Side-chain replacements in a nanobody against archaeal SRP19

The starting design is a 114-residue nanobody (VHH) modelled against the signal recognition particle 19 kDa protein of Archaea. Structures and effects on binding are all computed, not measured, and may be mistaken.

Target: MPDKSKIVIWPIYFDAARSRDEGRMVSREYAINEPNLDMIITASIKSGLKPEIEREKKHPKTWHKPEAAGRILVAKKGSKSATLKKIAGSLKMKYKKQATGKRG

Starting nanobody: DVQLQESGGGLVQAGGSLRLSCAASGSLLDFMSVGWWRQAPGKEREFVARILGGIIRELADSVKGRFTISIDSAENTLALQMNRLKPEDTAVYYCFARDDGEYWGQGTQVTVSS

Structure prediction before any mutation:
């Protein structure tokens, strides 16, 4: 079990292609396509968090997808929902910005 | 458009050191990751080292303990310090940045002689 002072965050929490029963934990408004661990790591850092990275862990609902492997642990500083929303905001800002900034 | 320019490559004897630098036209801290890959003749490009989110450092097993990666935010440069170089480190070294897209430098040659 993870430390009770920390929360576990999986990339599927933010996956726009998944229902909540399939593991998404943010509304589709705040979800992105094909989230991966590196995206989550970077977004958590930009949200002011200090992620502990566990690349070898597999979520039961994504065990067959190697690119979806891994999770992070972050210190609990409020509700899990608030933390996920903060990370989701950073994810959407970064990828929206990069999509409009590509010129090649 | 992101532009990456490597420098610091050259010829060095085994056991020696080199420091590679990569200058970027955009802020290095704004990328998801920045790092170094290398390609020896006849081989596929392979991962060397990267920094995720400006903080998390990851290095390939083959260079751990010998190479150090860092960002100088004041100069906006990415550096790779390479110590205890081996002939097997001979390759073209590419600066790499990733966001929603991938950006590569032109490469700098590192040659390690025995």
């Amino acid at each position: 079990m993870p430390d009770k002072s920390k929360i576990v965050i999986w990339p599927i929490y933010f996956d726009a292609a998944r229902s909540r029963d399939e593991g998404r934990m943010v509304s589709r408004e705040y979800a992105i396509n094909e989230p991966n661990l590196d995206m989550i790591i970077t977004a958590s850092i930009k949200s002011g968090l200090k992620p502990e990275i566990e690349r070898e862990k597999k979520h039961p609902k994504t065990w067959h997808k190697p690119e979806a492997a891994g999770r992070i642990l972050v210190a609990k500083k409020g509700s899990k929902s608030a933390t996920l929303k903060k990370i989701a905001g950073s994810l959407k800002m970064k990828y929206k910005k990069q999509a409009t900034g590509k010129r090649g | 458009d992101v532009q990456l320019q490597e420098s610091g490559g050259g010829l060095v004897q085994a056991g020696g050191s080199l420091r590679l630098s990569c200058a970027a036209s955009g802020s290095l801290l704004d990328f998801m990751s920045v790092g170094w890959w290398r390609q020896a003749p006849g081989k596929e490009r392979e991962f060397v080292a990267r920094i995720l989110g400006g903080i998390i450092r990851e290095l390939a097993d083959s260079v751990k303990g010998r190479f150090t990666i860092s960002i100088d935010s004041a100069e906006n440069t990415l550096a790779l310090q390479m110590n205890r170089l081996k002939p097997e480190d001979t390759a073209v070294y590419y600066c790499f940045a990733r966001d929603d897209g991938e950006y590569w430098g032109q490469g700098t040659q590192v040659t390690v002689s025995s």

Numbering runs sequentially along each chain, without an antibody scheme. The nanobody sits on a largely helical surface. In CDR1, Met32 packs on target Asp38, Met39 and Thr42, and the Asp30 backbone hydrogen-bonds to target Lys94. CDR2 covers target Ile41, Ile45 and Ile53 and forms salt bridges with Asp38 and Arg55, while CDR3 reaches target Lys94 and Gln98. Each variant is made from the running best and compared with it.

1. L52E/E58Y changes two CDR2 residues: Leu52, which packs on target Asp38 and Ile41, and Glu58, which pairs with target Arg55. The variant is computed to be unfavorable and has no reliable pose. Placing a carboxylate near Asp38 could be costly, as could giving up the salt bridge.

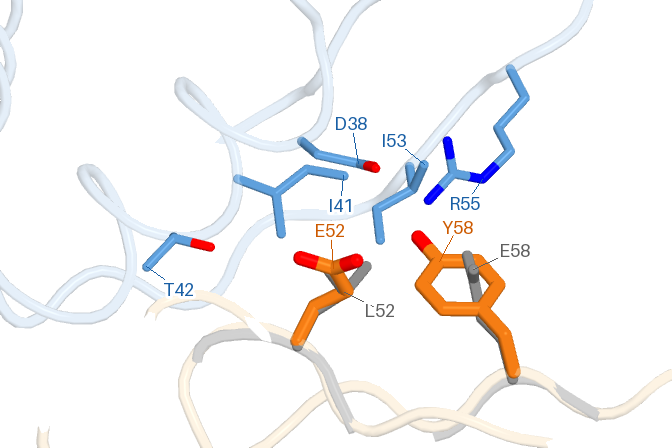
L52E/E58Y laid onto the earlier pose near target Asp38, Ile41 and Arg55, with old side chains gray, new ones orange and target residues blue. In every panel, a dashed line is a polar contact in that particular model; some don't hold up in repeat predictions, and the text doesn't count them.

2. In L29R/D99E, Leu29 of CDR1 only grazes target Lys46, whereas Asp99 of CDR3 forms a salt bridge with target Lys94 and a hydrogen bond with Gln98. The pair is computed to be unfavorable, leaving the placement uncertain. Arginine may be repelled by Lys46, and the longer glutamate may fit its partners less well.

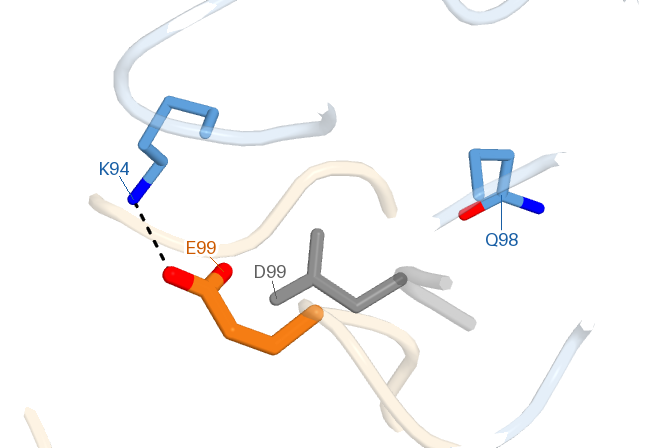
D99E with target Lys94 and Gln98.

3. I55P/D100G replaces Ile55, a CDR2 residue resting on target Ile45, and Asp100, a CDR3 residue resting on target Gln98. The computed effect is unfavorable, and no dependable pose emerges. Proline restricts a backbone and glycine loosens it, so either loop may be disturbed besides losing packing.

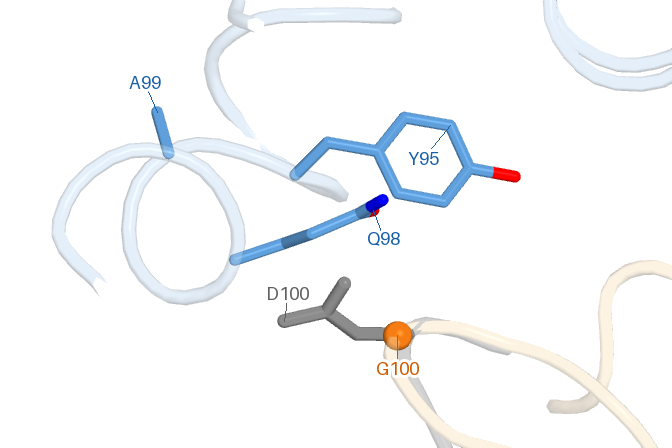
D100G with target Tyr95, Gln98 and Ala99.

4. F31W/E58D enlarges Phe31 of CDR1, which just brushes target Lys94, and shortens Glu58, the partner of target Arg55. This is computed to be unfavorable, with no convincing pose. Aspartate retains the charge but may lack the reach, or tryptophan may be too bulky.

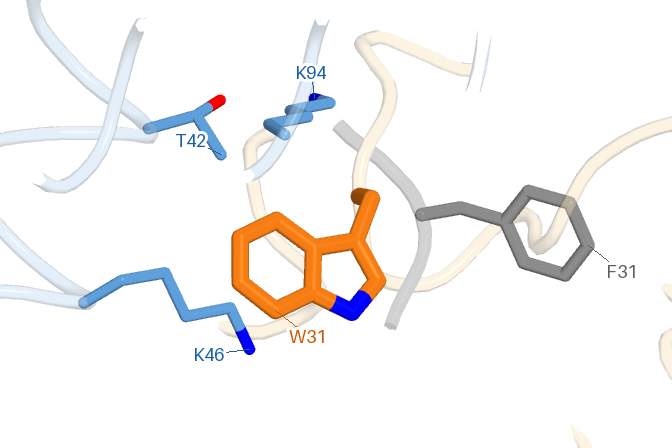
F31W with target Thr42, Lys46 and Lys94.

5. S33V/L52Y alters Ser33 of CDR1, which has no stable target contact, and Leu52, which lies against target Asp38 and Ile41. The variant is computed to be favorable and becomes the running best. Val33 lightly touches Asp38. Tyr52 keeps the leucine's packing, extends it to target Ile53, and hydrogen-bonds to target Asp38 and Arg55. A ring tipped with a hydroxyl plausibly suits this border between nonpolar and charged surface, though the replacements are not tested separately. The binder's Arg98 also takes over the Asp38 salt bridge from Arg50, while its Met32 loses packing on target Thr42 and its Ile56 on target Ile53.

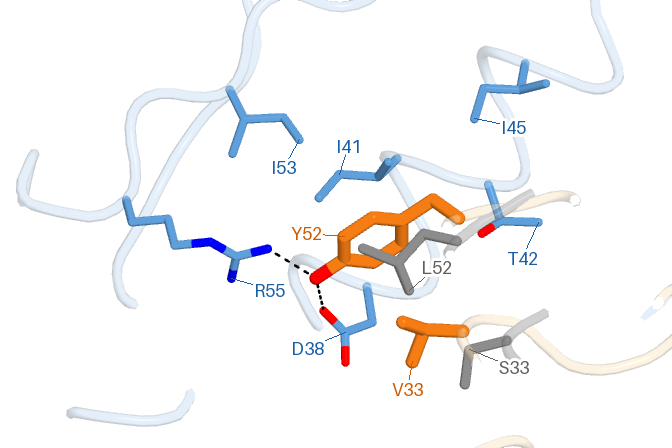
S33V/L52Y with target Asp38, Ile41, Ile53 and Arg55.

6. R98M/D99E changes both CDR3 residues that form salt bridges, Arg98 with target Asp38 and Asp99 with target Lys94. It is computed to be unfavorable. Glu99 still pairs with Lys94, and the binder's Met32 regains packing on target Thr42, but Met98 scarcely reaches Asp38. The lost charge pair is a likely cost, although the longer acid may contribute.

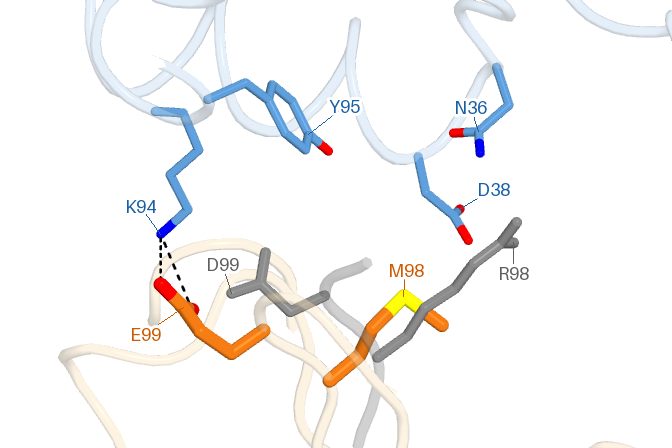
R98M/D99E with target Asp38, Lys94 and Tyr95.

7. Y52V/R98Y replaces Tyr52, with its packing and its hydrogen bonds to target Asp38 and Arg55, and Arg98, the counter-charge to Asp38. The result is computed to be strongly unfavorable, without a trustworthy pose. Valine has no hydroxyl and tyrosine no positive charge, so Asp38 probably loses both polar partners.

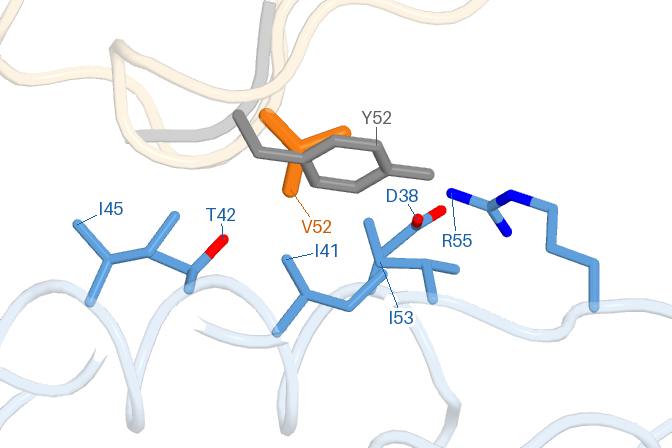
Y52V with target Asp38, Ile41, Ile53 and Arg55.

8. F31Y/G53S adds a hydroxyl to Phe31, which grazes target Lys94, and a side chain to Gly53 of CDR2, which grazes target Thr42 and Ile45. The change is computed to be about neutral, and the running best stands. Ser53 packs on Ile45, but Tyr31 makes no lasting contact. Backbone hydrogen bonds from the binder's Asp30 to Lys94 and Met32 to Thr42 disappear, perhaps cancelling the added packing.

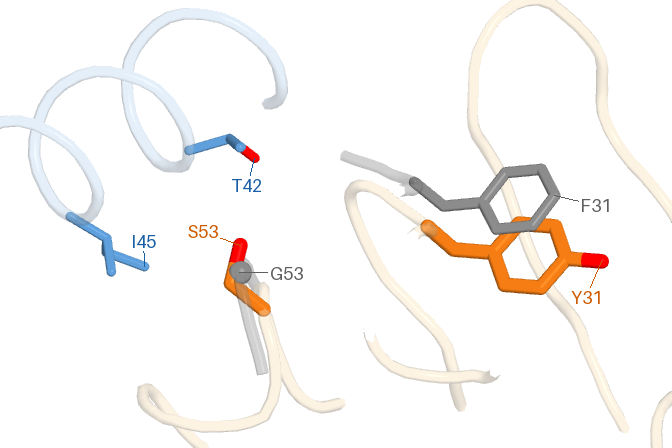
F31Y/G53S with target Thr42 and Ile45.

9. F31Y/E58W combines the same replacement beside target Lys94 with one at Glu58, which packs on target Ile53 and pairs with Arg55. This variant is computed to be strongly unfavorable and cannot be placed reliably. Since Tyr31 appeared in a neutral variant, suspicion falls on Trp58, which is bulky and cannot offset the charge of Arg55.

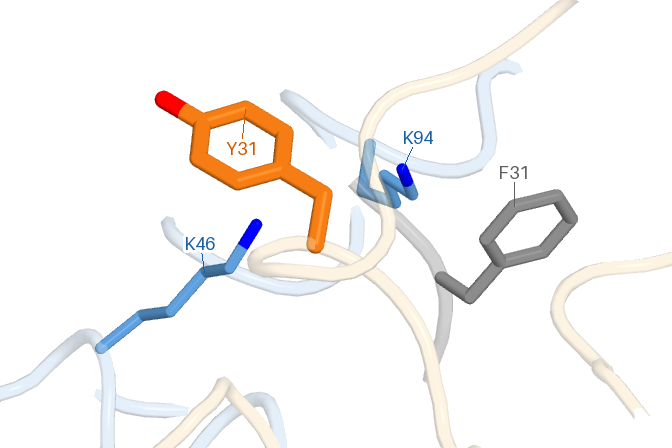
F31Y laid onto the earlier pose, with target Lys46 and Lys94.

10. V33R/D99M changes Val33, in light contact with target Asp38, and Asp99, paired with target Lys94. The computed effect is strongly unfavorable, and the pose is unresolved. An arginine near Asp38 offers complementary charge but may not have room, while methionine cannot keep the Lys94 salt bridge.

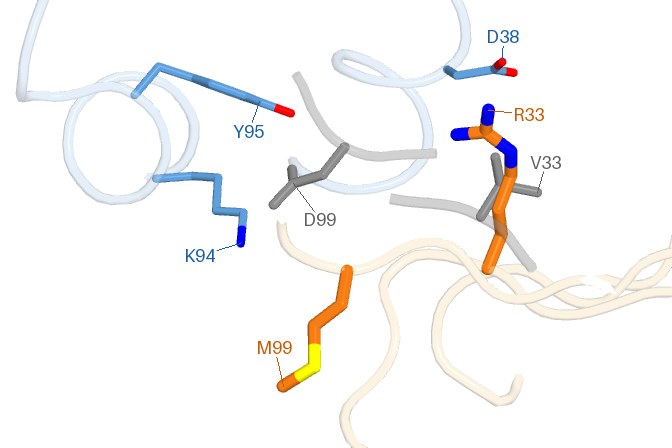
V33R/D99M with target Asp38, Lys94 and Tyr95.

11. R98H/D99N substitutes polar residues for Arg98 and Asp99, the partners of target Asp38 and Lys94. It is computed to be strongly unfavorable, again with no credible pose. Histidine is mostly uncharged at neutral pH and asparagine is neutral, which suggests that hydrogen-bonding ability alone cannot stand in for both charge pairs.

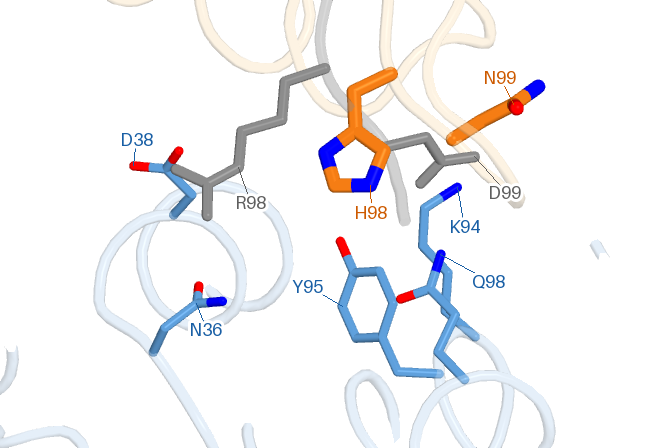
R98H/D99N with target Asp38, Lys94 and Gln98.

12. F31M/M32T changes neighbors in CDR1. Phe31 brushes target Lys94, and Met32 packs on target Asp38, Met39 and Tyr95 while its backbone hydrogen-bonds to Thr42. The pair is computed to be favorable and is carried forward. Met31 touches Lys94 just as lightly. Thr32 gives up Met39 but keeps the other contacts and adds a hydrogen bond to Tyr95. A small hydroxyl-bearing side chain may suit this partly polar spot, though Met31 could share the credit.

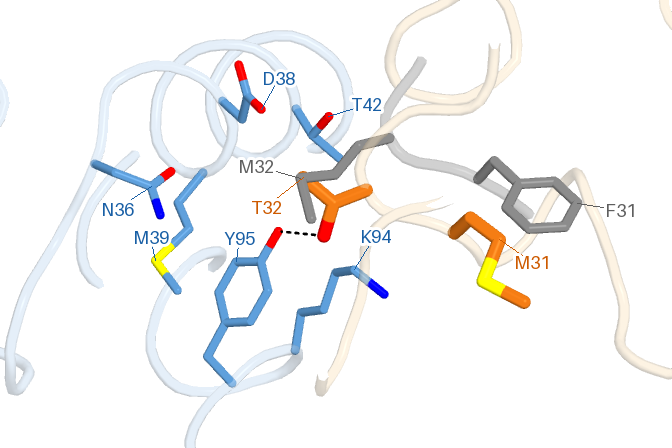
F31M/M32T with target Asp38, Met39, Thr42, Lys94 and Tyr95.

13. Y52S/D99Y removes the ring of Tyr52 from target Asp38, Ile41, Ile53 and Arg55, and the carboxylate of Asp99 from target Lys94. This is computed to be strongly unfavorable. Ser52 only skims target Ile41, Ile45 and Arg55, and Tyr99 holds no steady contact, although the binder's Arg50 now packs on Arg55. Serine's hydroxyl seems too close to the backbone to do the tyrosine's job, and the salt bridge is gone as well.

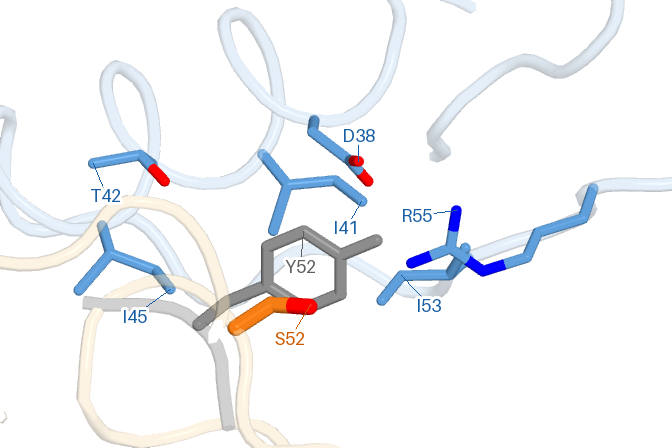
Y52S with target Asp38, Ile41, Ile45 and Arg55.

14. Y52H/D99E makes more conservative replacements of the same residues, Tyr52 between target Asp38 and Arg55, and Asp99 opposite target Lys94. The variant is computed to be unfavorable. Glu99 keeps the salt bridge, and His52 packs on target Ile41 and hydrogen-bonds to Arg55, but the contacts with Asp38 and Ile53 are lost. The smaller ring appears to do only part of the tyrosine's work, and a cost from Glu99 remains possible.

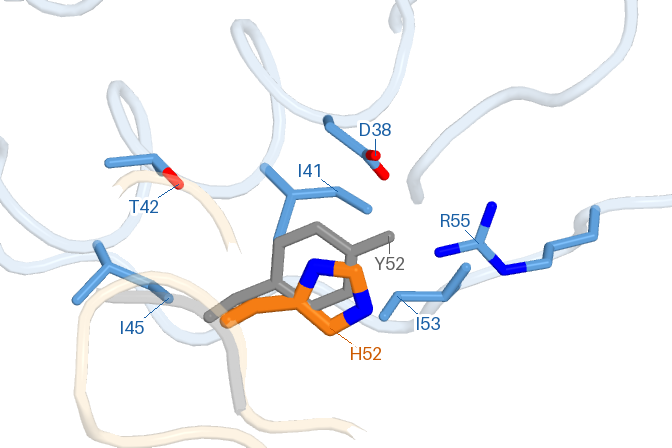
Y52H with target Asp38, Ile41, Ile53 and Arg55.

15. R50T/D99H replaces Arg50 of CDR2, which lies near the like charge of target Arg55, and Asp99, which pairs with target Lys94. The outcome is computed to be strongly unfavorable, with no well-defined pose. Any relief of repulsion may be outweighed by the lost salt bridge, or Arg50 may have a role that its contacts do not reveal.

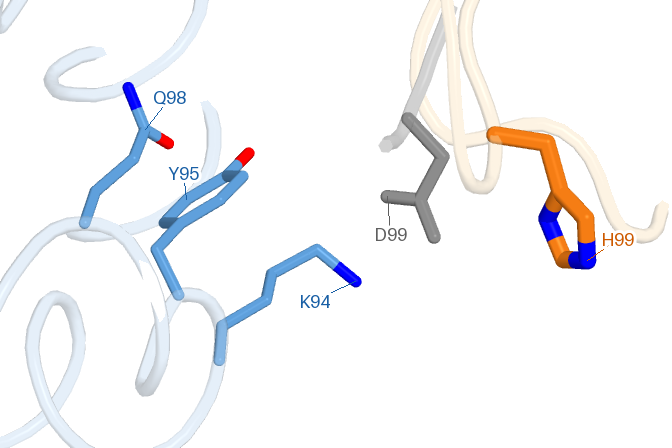
D99H with target Lys94, Tyr95 and Gln98.

16. T32M/G53N reverts Thr32, which packs on target Asp38 and Tyr95 and hydrogen-bonds to Thr42 and Tyr95, and enlarges Gly53 beside target Thr42 and Ile45. It is computed to be strongly unfavorable. Met32 packs on Asp38, Met39 and Thr42 without either hydrogen bond, and Asn53 also packs on Thr42. Earlier designs tolerated Met32, so asparagine may add to the loss by crowding the helix.

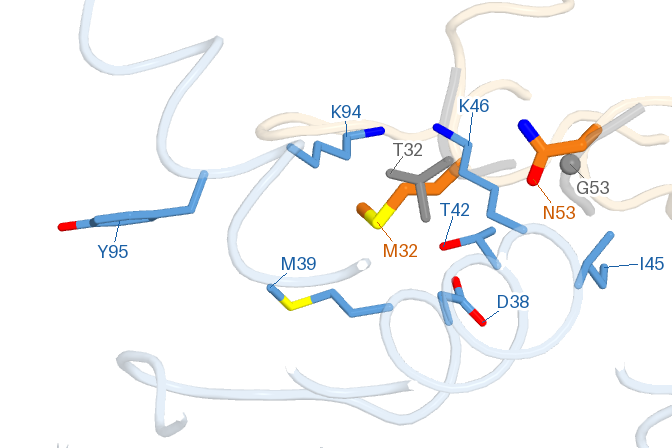
T32M/G53N with target Asp38, Met39, Thr42 and Tyr95.

17. I56L/D100M changes Ile56 of CDR2, now resting on target Ile45, and Asp100, which no longer has a stable target contact. The variant is computed to be favorable and becomes the running best. Leu56 stays on Ile45 and Met100 packs on target Tyr95, while the binder's Tyr52 loses touch with target Ile53. Methionine against an aromatic ring is a plausible gain over an unpaired acid, but leucine's different shape may also help.

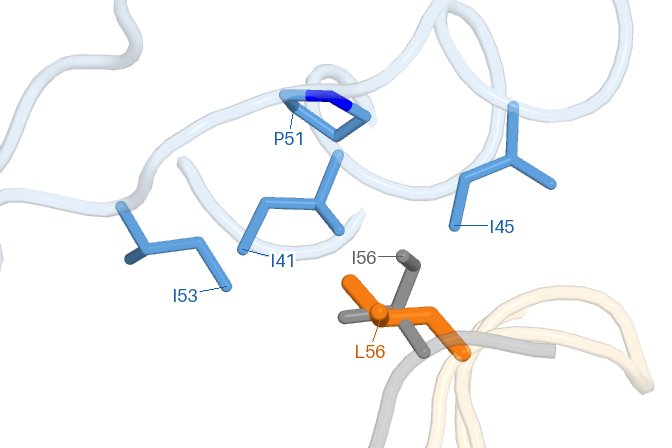
I56L with target Ile41, Ile45, Pro51 and Ile53.

The best design overall carries F31M/M32T/S33V/L52Y/I56L/D100M. Its predicted binding is far better than that of the starting design, and its modelled interface is moderately confident.

Final nanobody: DVQLQESGGGLVQAGGSLRLSCAASGSLLDMTVVGWWRQAPGKEREFVARIYGGILRELADSVKGRFTISIDSAENTLALQMNRLKPEDTAVYYCFARDMGEYWGQGTQVTVSS

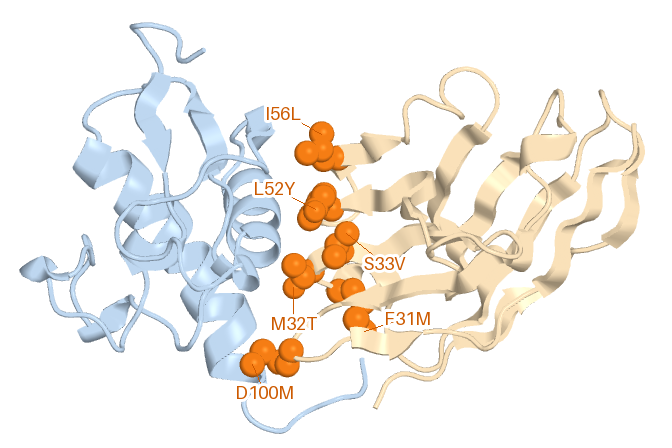
The final complex, with the target pale blue, the binder pale orange and side chains that differ from the start as orange spheres.

Because the replacements come in pairs, preferences at single positions are inferences. The predictions favor a binder that meets the target's charges with opposite ones: Arg98 for target Asp38, Asp99 for target Lys94 and Glu58 for target Arg55. They favor tyrosine at binder position 52, where it covers target Ile41 and links Asp38 with Arg55, and threonine at 32, hydrogen-bonded to target Tyr95. Nonpolar side chains complete the interface, with Val33 on target Asp38, Ile55 and Leu56 on target Ile45, and Met100 on target Tyr95. Binder position 53 seems best kept small, and the backbones of Thr32 and Gly53 should stay within hydrogen-bonding reach of target Thr42, as should that of Asp30 with target Lys94.

The changes to avoid, by these predictions, are neutralizing a salt-bridge partner, shrinking Tyr52, and putting a long charged side chain at 33. Even keeping the charge may not suffice, since every variant with aspartate at 58 or glutamate at 99 is computed to be unfavorable.